The target is a STAS domain-containing protein from Insolitispirillum peregrinum.

Target sequence: MVEINRSGTEIRLTFDRRQTLAEAEQTKDHLMAALSAGDVQTVWLDCMPTDEMDISFLQLLLAARKMGQARGIAVSLTAPATDALADTLARAGLARPGDGGKGWFDSFWAGGQG

Starting antibody Fv, numbered sequentially along each chain: VH: QVQLQESGPGLVKPSETLSLTCTVSGGSISYSYSLLGWIRQPPGKGLEWIGSITATGSTYYNPSLKSRVTISVDTSKNQFSLKMNSMTAADTAVYYCARLVMKRVFGFPGAYSILVKYWGQGTLVTVSS VL: QSALTQPPSVSGAPGQRVAISCTGSSALIGPSSYVHWYQQLPRTAPKLLIYGTSNRFSGVPDRFSGSQSGTSASLVITGLQPEDEADYFCQSYDRSLSELVFGTGTKVTVL

A model of the two together, with the target as the first chain:
Amino acid sequence: MVEINRSGTEIRLTFDRRQTLAEAEQTKDHLMAALSAGDVQTVWLDCMPTDEMDISFLQLLLAARKMGQARGIAVSLTAPATDALADTLARAGLARPGDGGKGWFDSFWAGGQG
Amino acid sequence: QVQLQESGPGLVKPSETLSLTCTVSGGSISYSYSLLGWIRQPPGKGLEWIGSITATGSTYYNPSLKSRVTISVDTSKNQFSLKMNSMTAADTAVYYCARLVMKRVFGFPGAYSILVKYWGQGTLVTVSS
Amino acid sequence: QSALTQPPSVSGAPGQRVAISCTGSSALIGPSSYVHWYQQLPRTAPKLLIYGTSNRFSGVPDRFSGSQSGTSASLVITGLQPEDEADYFCQSYDRSLSELVFGTGTKVTVL
């Protein structure tokens, strides 16, 4: 349920349509493998195909970011959070209120486009 | 799953203004990185991007249409709209509303692309006296 | 002038391979630019098929693949099926002009 692509010191993980608690152990294993691979400077997270998810997925992505920071590996989304990911973030209370549109308290969910 | 549905008149007289609304369901457009657009297709022809809008109201227009196009968003209704002035027979087309996304180019910091993730069903607008 | 050019039509028998080219300027097709592909079945809206040059969107069969080299991109359909008869459009984004640019479209006919 996770596709891995590597180019030099960059790894891209592409998450499949469903990322819920049922998939969490496999998803964690792929994130850990990417963060433990030799000579990696950046891990990219592509959630474009994912349209069904729960809070366990958000927790795994945040844990991967924290582990990346500890290992000197940048972990970033390939795009700002939208659609299913944005709705899940909002339900989890992670959206900042605003008149012209909601942002994210943590710029991680903006893909560093902040 | 996000769904988009166009609504508005199917017949517009020459020189008048087209007004279309897109209603989005299955997801919110209120997030600041939401990107929405309008695309048209004359019968039997190709696709033409009309313009785009963010949830915060920033707009981007096809230069060939910019002088007569206005796109707006109403996040409280989960809707966005197209106005096109001075319609002519050449504007007869199927009009699609669209959910757009930005995607960073893997391996090239600062490079990005924009694509259409979800399309509305389309609505035929005929310009006829 | 920003333009993406595709052949007007291609055809193949069931089970065969067809390829659709998409060519443009280096601003539209190049190392730091993606090409996206849409399928439009008869009398329906287009739908996303390939994004980021080579990534299949959800539910797209693995007989569809995309690639690019130089200023050209390609969509390949292997094991051609009758339901693949449709119009196919490439699309790129011109960052300098902030414009979405669609290709001229290709009709795939299954013989």
């Amino acid at each position: 349920m996770v596709e891995i692509n590597r180019s030099g010191t960059e790894i891209r993980l592409t998450f499949d349509r469903r990322q819920t608690l049922a998939e969490a152990e496999q998803t964690k294993d792929h994130l850990m493998a990417a963060l433990s691979a030799g000579d990696v400077q950046t891990v990219w997270l592509d959630c474009m195909p994912t349209d069904e998810m729960d809070i366990s997925f958000l927790q795994l992505l945040l844990a991967a970011r924290k582990m990346g920071q500890a290992r000197g590996i940048a972990v970033s989304l390939t795009a700002p959070a939208t659609d299913a990911l944005a709705d899940t973030l909002a339900r989890a209370g992670l959206a900042r209120p605003g008149d012209g549109g909601k942002g994210w308290f943590d710029s991680f969910w903006a893909g560093g486009q902040g | 799953q996000v769904q988009l549905q166009e609504s508005g008149p199917g017949l517009v007289k020459p020189s008048e203004t087209l007004s279309l609304t897109c209603t989005v369901s299955g997801g919110s457009i209120s997030y600041s990185y939401s990107l929405l657009g309008w695309i048209r297709q004359p019968p039997g022809k190709g696709l033409e991007w009309i313009g785009s809008i963010t949830a915060t109201g920033s707009t981007y227009y096809n230069p060939s249409l910019k002088s007569r196009v206005t796109i707006s968003v109403d996040t409280s209704k989960n809707q966005f709209s197209l106005k096109m002035n001075s319609m002519t027979a050449a504007d007869t087309a199927v009009y699609y509303c669209a959910r757009l996304v930005m995607k960073r180019v893997f391996g090239f910091p600062g490079a990005y692309s924009i694509l259409v993730k979800y399309w509305g069903q389309g609505t035929l607008v005929t310009v006829s006296s | 002038q920003s333009a993406l050019t595709q052949p007007p039509s291609v055809s193949g028998a069931p089970g065969q391979r067809v390829a659709i080219s998409c060519t443009g300027s280096s601003a539209l097709i190049g190392p730091s630019s993606y090409v996206h592909w849409y399928q439009q079945l008869p009398r329906t809206a287009p739908k996303l098929l390939i994004y980021g040059t080579s990534n299949r969107f959800s539910g797209v069969p693995d007989r569809f693949s995309g690639s690019q080299s130089g200023t050209s991109a390609s969509l390949v359909i292997t094991g051609l099926q009758p339901e693949d008869e449709a119009d196919y459009f490439c699309q790129s984004y011109d960052r300098s002009l902030s414009e979405l640019v669609f290709g001229t479209g290709t009709k795939v006919t299954v013989l």

All structures and changes in binding described here come from calculation, not from experiment.

## Step 1: VH Y33I and VH L115S

With VH Y33I and VH L115S, predicted binding is much weaker than for the starting design, our template. VH Y33, in CDR-H1, lies against target P80, W104 and A110, while VH L115, in CDR-H3, rests on target M48. The variant cannot be placed reliably, so its contacts are unknown. Shrinking these side chains plausibly removes hydrophobic support, but their effects cannot be separated. Neither edit is kept.

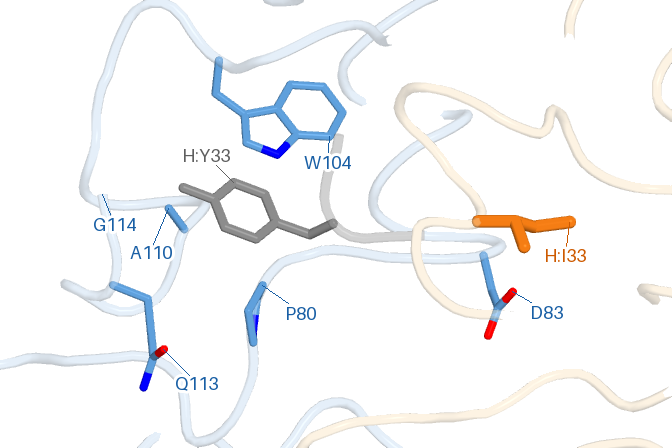
VH Y33I, overlaid on the template's pose near target P80, W104 and A110, with the old side chain gray, the new one orange and the target blue. These views use one predicted model apiece and draw its polar contacts as dashes; some don't hold up in repeat predictions, and the text doesn't count them.

## Step 2: VH R104T

VH R104T is expected to hurt. This CDR-H3 arginine lies against target W44, T78 and G111, hydrogen bonds to the G111 backbone, and pairs backbone to backbone with T78. Threonine still engages T78 but loses W44 and G111, probably because it is too short. The template stands.

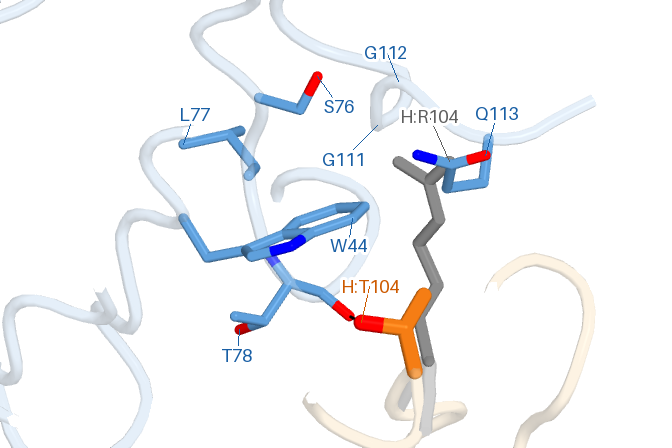
VH R104T beside target W44, T78 and G111.

## Step 3: VH R104G

The calculation disfavors VH R104G. The backbone hydrogen bond with target T78 survives, but the position's other contacts disappear. VH M102 also leaves target P80, while VH P109 picks up target G114. Backbone pairing alone appears insufficient, and the arginine stays.

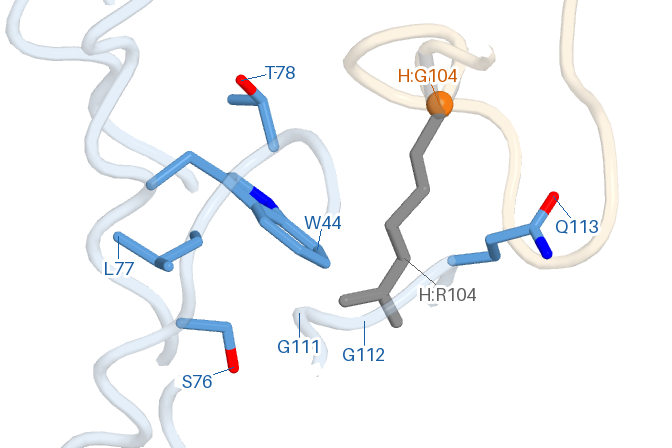
VH R104G near target W44, T78 and G111.

## Step 4: VH A55S and VL Y51K

Combining VH A55S with VL Y51K makes the modelled interface deteriorate sharply. VH 55, in CDR-H2, only grazes target G100 as either residue. The framework tyrosine VL Y51 hydrogen bonds to target D46 and lies against both D46 and M48. Lysine keeps the M48 contact and forms a salt bridge with D46, yet a flexible charged chain may be a poor substitute for a rigid ring. The serine could also contribute, and both edits are dropped.

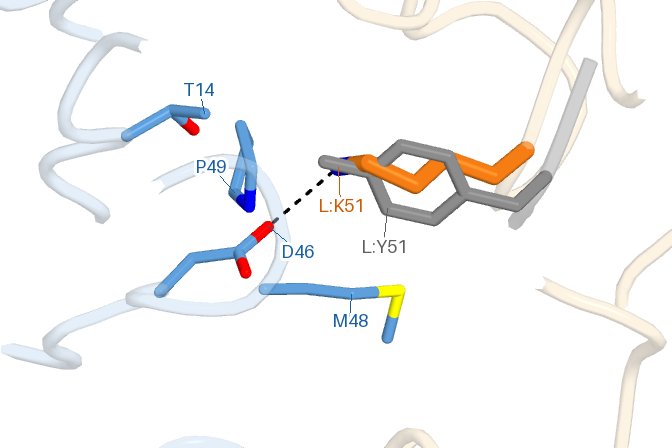
VL Y51K beside target D46 and M48.

## Step 5: VH G107E and VL S58R

VH G107E and VL S58R together leave predicted binding about the same. In CDR-H3, VH 107 loses its backbone hydrogen bond to target E10, and the glutamate finds no lasting partner. In CDR-L2, VL 58 trades a hydrogen bond to the target P49 backbone for contact with target R17 and a salt bridge with D51. Gains and losses may cancel, and the template is unchanged.

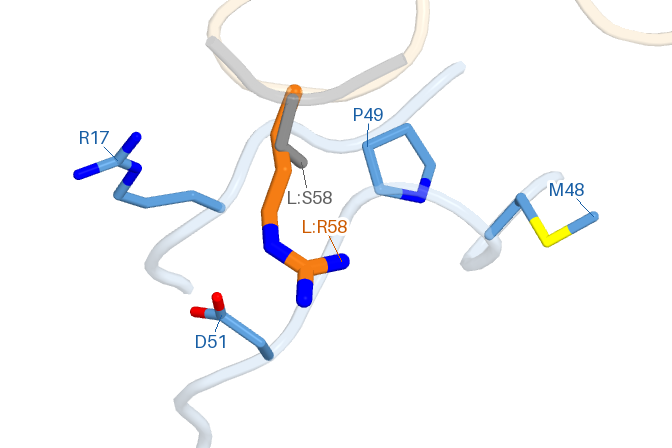
VL S58R near target R17, P49 and D51.

## Step 6: VH Y118K and VL Y51P

The design with VH Y118K and VL Y51P is predicted to bind worse. VH Y118, at the end of CDR-H3, only brushes target D83, and lysine makes no consistent contact. Proline at VL 51 still meets target M48 but has no hydroxyl to offer D46, a plausible cost. A new hydrogen bond from VL Y34 to target R12 does not rescue the pair, which is discarded.

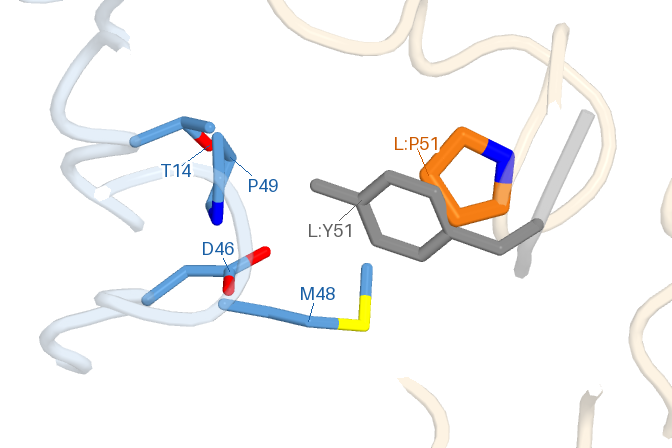
VL Y51P beside target D46 and M48.

## Step 7: VH M102R and VH K103M

With VH M102R and VH K103M, both in CDR-H3, the modelled interface improves. VH 102 exchanges firm contact with target P80 for light contact with T78, A79, P80 and Q113. VH 103 gives up its salt bridge with target D46 and sits loosely by M48, T78 and A79.

The contacts do not explain the gain, though an uncharged side chain may suit the surface around target M48. Neither edit can be credited alone, and both enter the template.

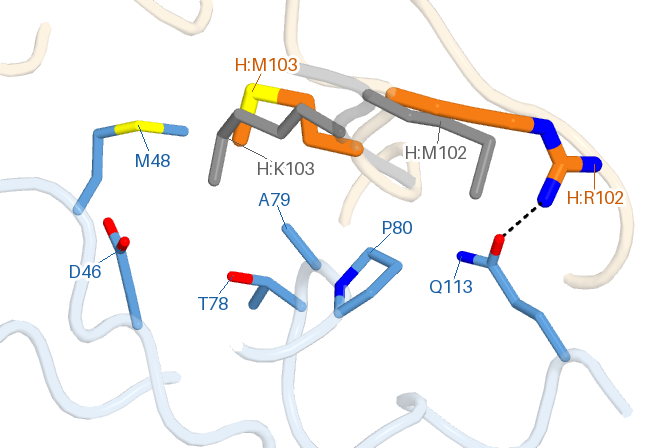
VH M102R and VH K103M near target D46, M48, T78, A79, P80 and Q113.

## Step 8: VH R102M and VH R104P

Predicted binding is far weaker with VH R102M and VH R104P. The restored methionine only skims target A79 and P80. Proline at VH 104 touches target T78 but loses the backbone pairing with it, along with the W44 and G111 contacts. Proline has no backbone NH to donate and restricts the loop's shape, making it the likelier cause. The template keeps both arginines.

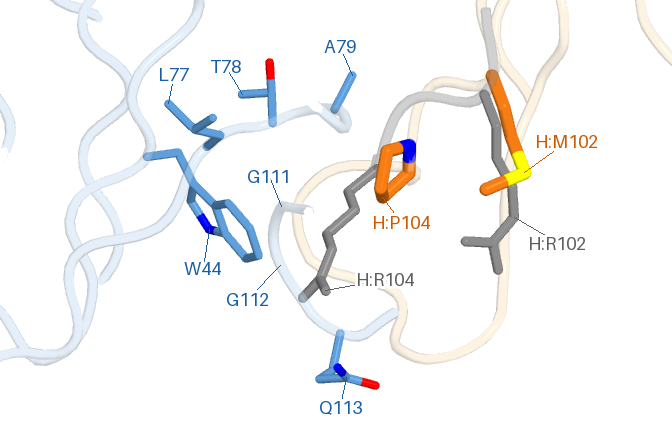
VH R102M and VH R104P near target W44, T78, A79 and G111.

## Step 9: VH R104K and VL N55T

The calculation favors VH R104K together with VL N55T. Lysine, long and positive like arginine, preserves the contact with target W44 and the hydrogen bonds to the T78 and G111 backbones. In CDR-L2, VL 55 loses a hydrogen bond to target R12, and threonine sits lightly by R12, T14 and D46.

Farther away, VH S30 gains backbone pairing with target K102, and VH Y31 a hydrogen bond to target D87. The benefit may be indirect and cannot be assigned to either edit. Both are carried forward.

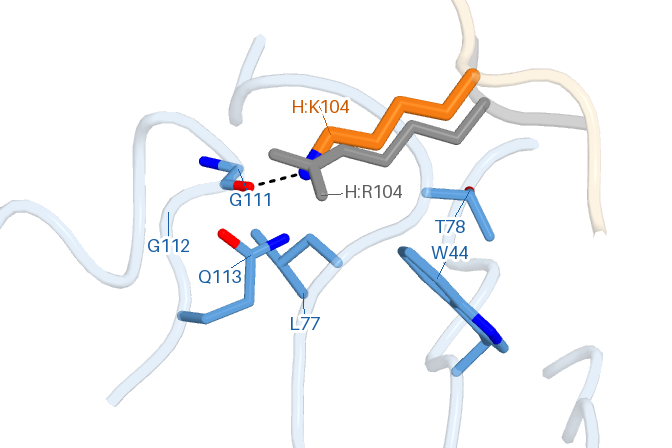
VH R104K beside target W44, T78 and G111.

## Step 10: VH G107L

VH G107L is expected to help. In the current template, glycine is only just in contact with target E10. Leucine lies against both S7 and E10, and VH M103 settles onto target M48, although CDR-H1 loses hydrogen bonds to target D87 and K102. Even polar residues offer carbon surface, and covering it probably explains the gain. Leucine joins the template.

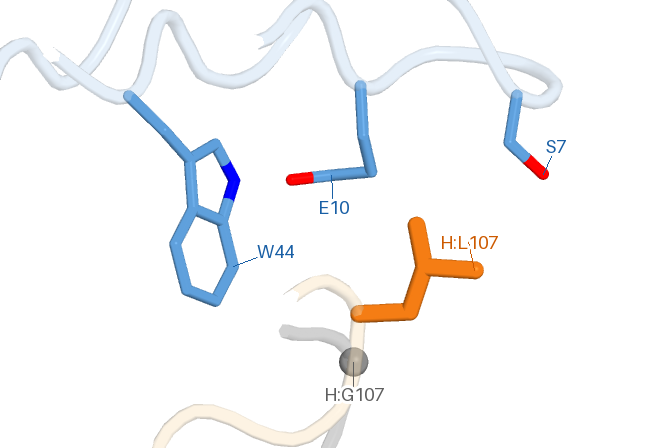
VH G107L beside target S7, E10 and W44.

## Step 11: VL Y51W

With VL Y51W, predicted binding is weaker. Tryptophan keeps the tyrosine's contacts with target D46, M48 and P49 and adds T14, but the hydrogen bond to D46 is gone, and VL F57 loses target P49. This single edit suggests that a well-placed hydroxyl on a ring of the right size is worth more than extra aromatic surface. Tyrosine remains.

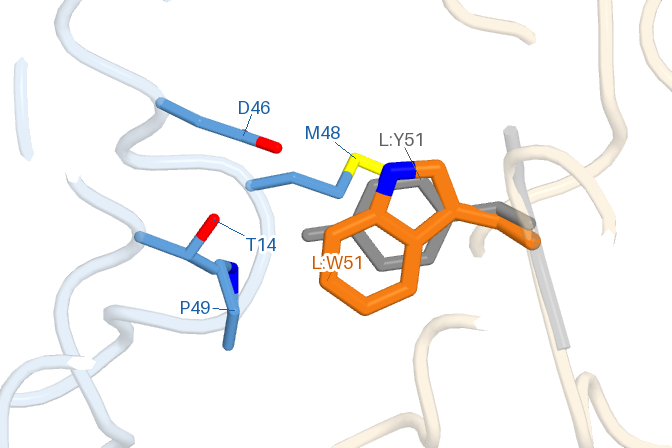
VL Y51W among target T14, D46, M48 and P49.

## Step 12: VH Y118A and VL Y34F

Under VH Y118A and VL Y34F, the modelled interface deteriorates. Both tyrosines are peripheral: VH Y118 brushes target D51 and D83, and VL Y34, in CDR-L1, brushes target R12. Neither replacement holds a contact. VH M103 also loses target M48 and VH F106 loses target E10, so one or both tyrosines may help position CDR-H3. The pair is not kept.

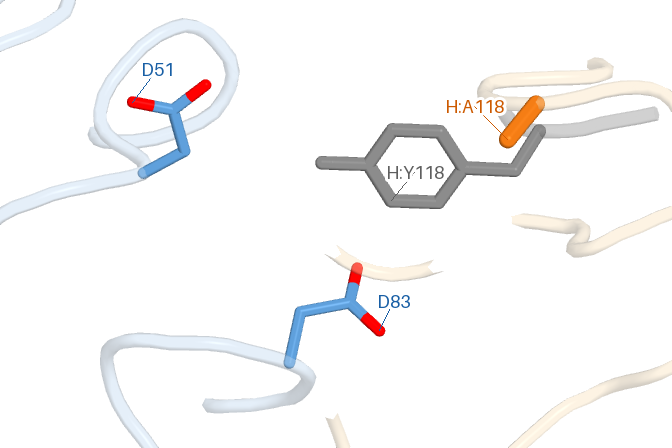
VH Y118A near target D51 and D83.

## Step 13: VH F106I and VL Y51L

VH F106I with VL Y51L is strongly disfavored by the calculation. The CDR-H3 phenylalanine lies against target E10, I11, R12 and W44. In the variant the antibody adopts a different pose, with isoleucine at target P80 instead. Leucine at VL 51 retains only target M48, losing D46 and P49. The rings probably help fix the orientation in a way branched aliphatic chains cannot, though their shares are unknown. Both stay in the template.

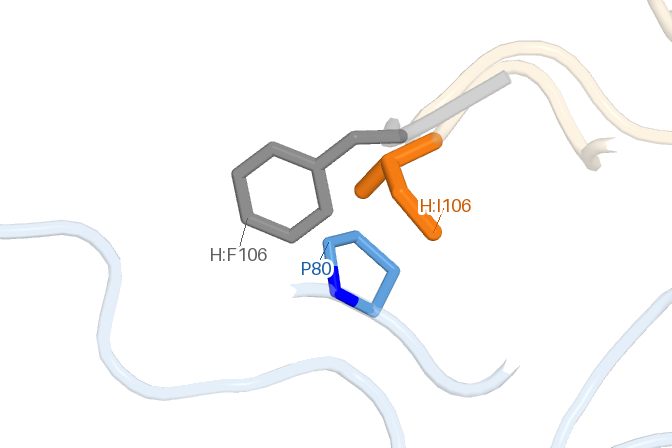
VH F106I near target P80, with the old binder overlaid on the new pose.

## Step 14: VH S28H and VH R102L

The variant carrying VH S28H and VH R102L is predicted to bind worse. In CDR-H1, histidine just reaches target D87, where serine has no stable contact in the template. Leucine at VH 102 keeps light contact with target A79 and P80 but not T78, and VH L115 loses target M48. These small shifts offer no clear explanation. The template is retained.

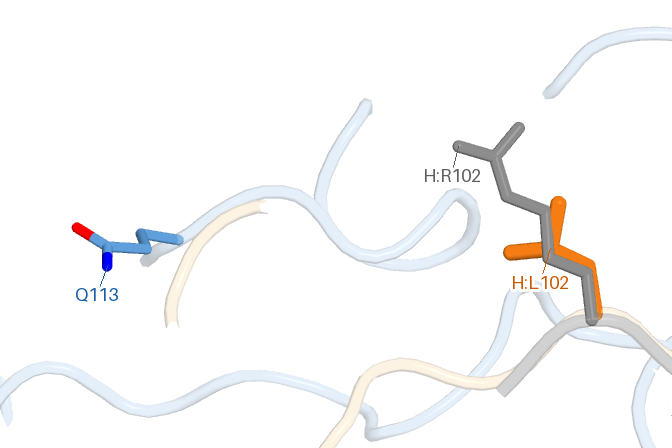
VH R102L near target Q113.

## Step 15: VH K104P

VH K104P is expected to hurt badly. In the template, lysine hydrogen bonds to target S76 and the backbones of L77 and G111, and pairs backbone to backbone with T78. Proline loses all of this and touches only target G112. Nearby, VH M103 leaves target M48 and VH L107 leaves target S7. Proline is thus damaging on its own, supporting the reading of step 8, and lysine stays.

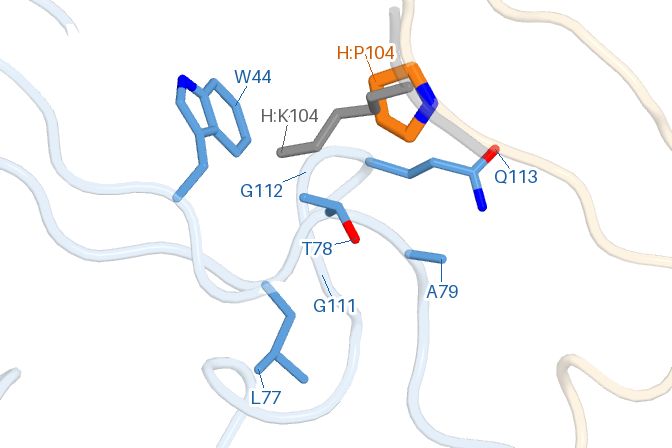
VH K104P near target L77, T78, G111 and G112.

## Step 16: VH R102M and VH L107G

Restoring two starting residues through VH R102M and VH L107G weakens predicted binding. Methionine only skims target A79 and P80. Glycine recovers a backbone hydrogen bond to target E10 but gives up leucine's coverage of S7 and E10, while VH M103 and VH L115 both lose target M48. This agrees with step 10, though the part played by VH 102 remains unresolved. Neither reversion is kept.

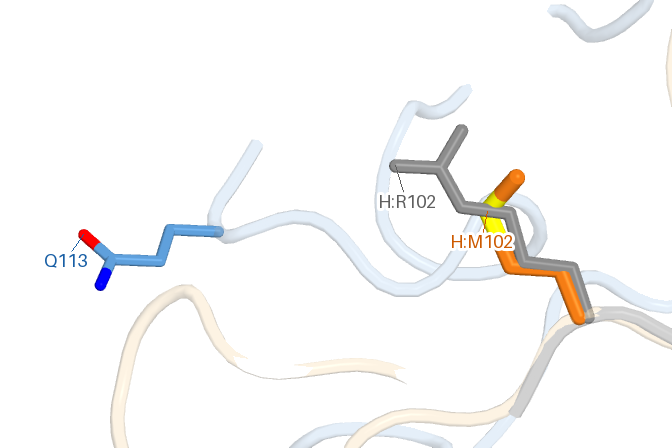
VH R102M near target Q113.

## Step 17: VH R99S and VH K117N

The calculation disfavors VH R99S with VH K117N. From opposite ends of CDR-H3, the original residues both form salt bridges with target D83. The arginine also hydrogen bonds to target T82, and the lysine to the target M48 backbone. Serine hardly reaches D83, and asparagine offers it only a neutral hydrogen bond. Losing charge and reach around this aspartate is the likely cost, and the template stands.

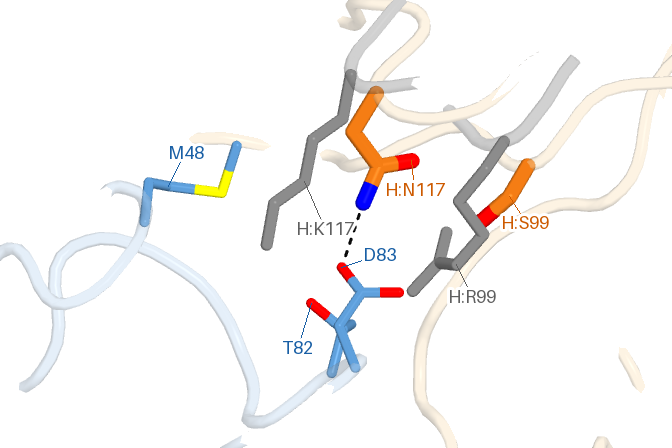
VH R99S and VH K117N near target M48, T82 and D83.

## The resulting design

The best design is the template from step 10, carrying VH M102R, VH K103M, VH R104K, VH G107L and VL N55T. It is predicted to bind much better than the starting design, and its interface is modelled with confidence.

Final sequences: VH: QVQLQESGPGLVKPSETLSLTCTVSGGSISYSYSLLGWIRQPPGKGLEWIGSITATGSTYYNPSLKSRVTISVDTSKNQFSLKMNSMTAADTAVYYCARLVRMKVFLFPGAYSILVKYWGQGTLVTVSS VL: QSALTQPPSVSGAPGQRVAISCTGSSALIGPSSYVHWYQQLPRTAPKLLIYGTSTRFSGVPDRFSGSQSGTSASLVITGLQPEDEADYFCQSYDRSLSELVFGTGTKVTVL

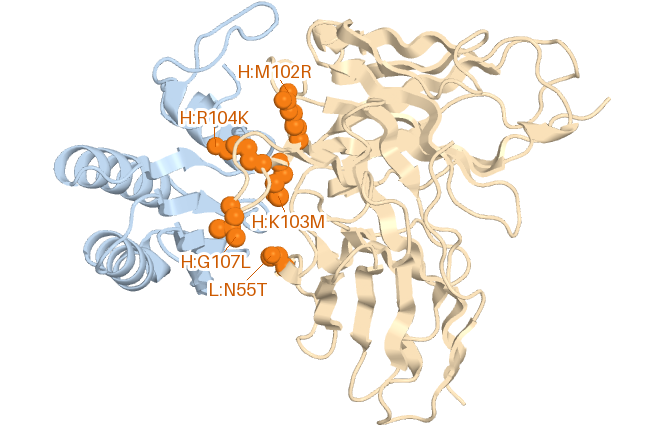
The whole final complex, with the target pale blue, the binder pale orange and the side chains that differ from the start as orange spheres.

## What this target wants from a binder

The predictions favor an interface led by CDR-H3. Its clearest preference is at VH 104: a long, positive side chain that reaches the target G111 backbone, on a main chain able to pair with target T78. Next to it, leucine at VH 107 is favored over glycine for covering target S7 and E10. On the other chain, VL 51 does best as tyrosine, with its hydroxyl at target D46 and its ring against M48 and P49.

Paired edits give less certain support to an aromatic residue at VH 106 against target R12 and W44, another at VH 33 against target P80 and W104, and positive charges at VH 99 and 117 around target D83. Target M48 is surrounded by hydrophobic side chains, including VH V101, M103 and L115 and VL F57. Arginine at VH 102 and threonine at VL 55 belong to favored pairs, but their individual value is unknown.

The calculations argue against proline or short side chains at VH 104 and against replacing VL Y51, and they suggest caution in trimming even peripheral tyrosines. A new salt bridge or a larger ring does not by itself make predicted binding stronger.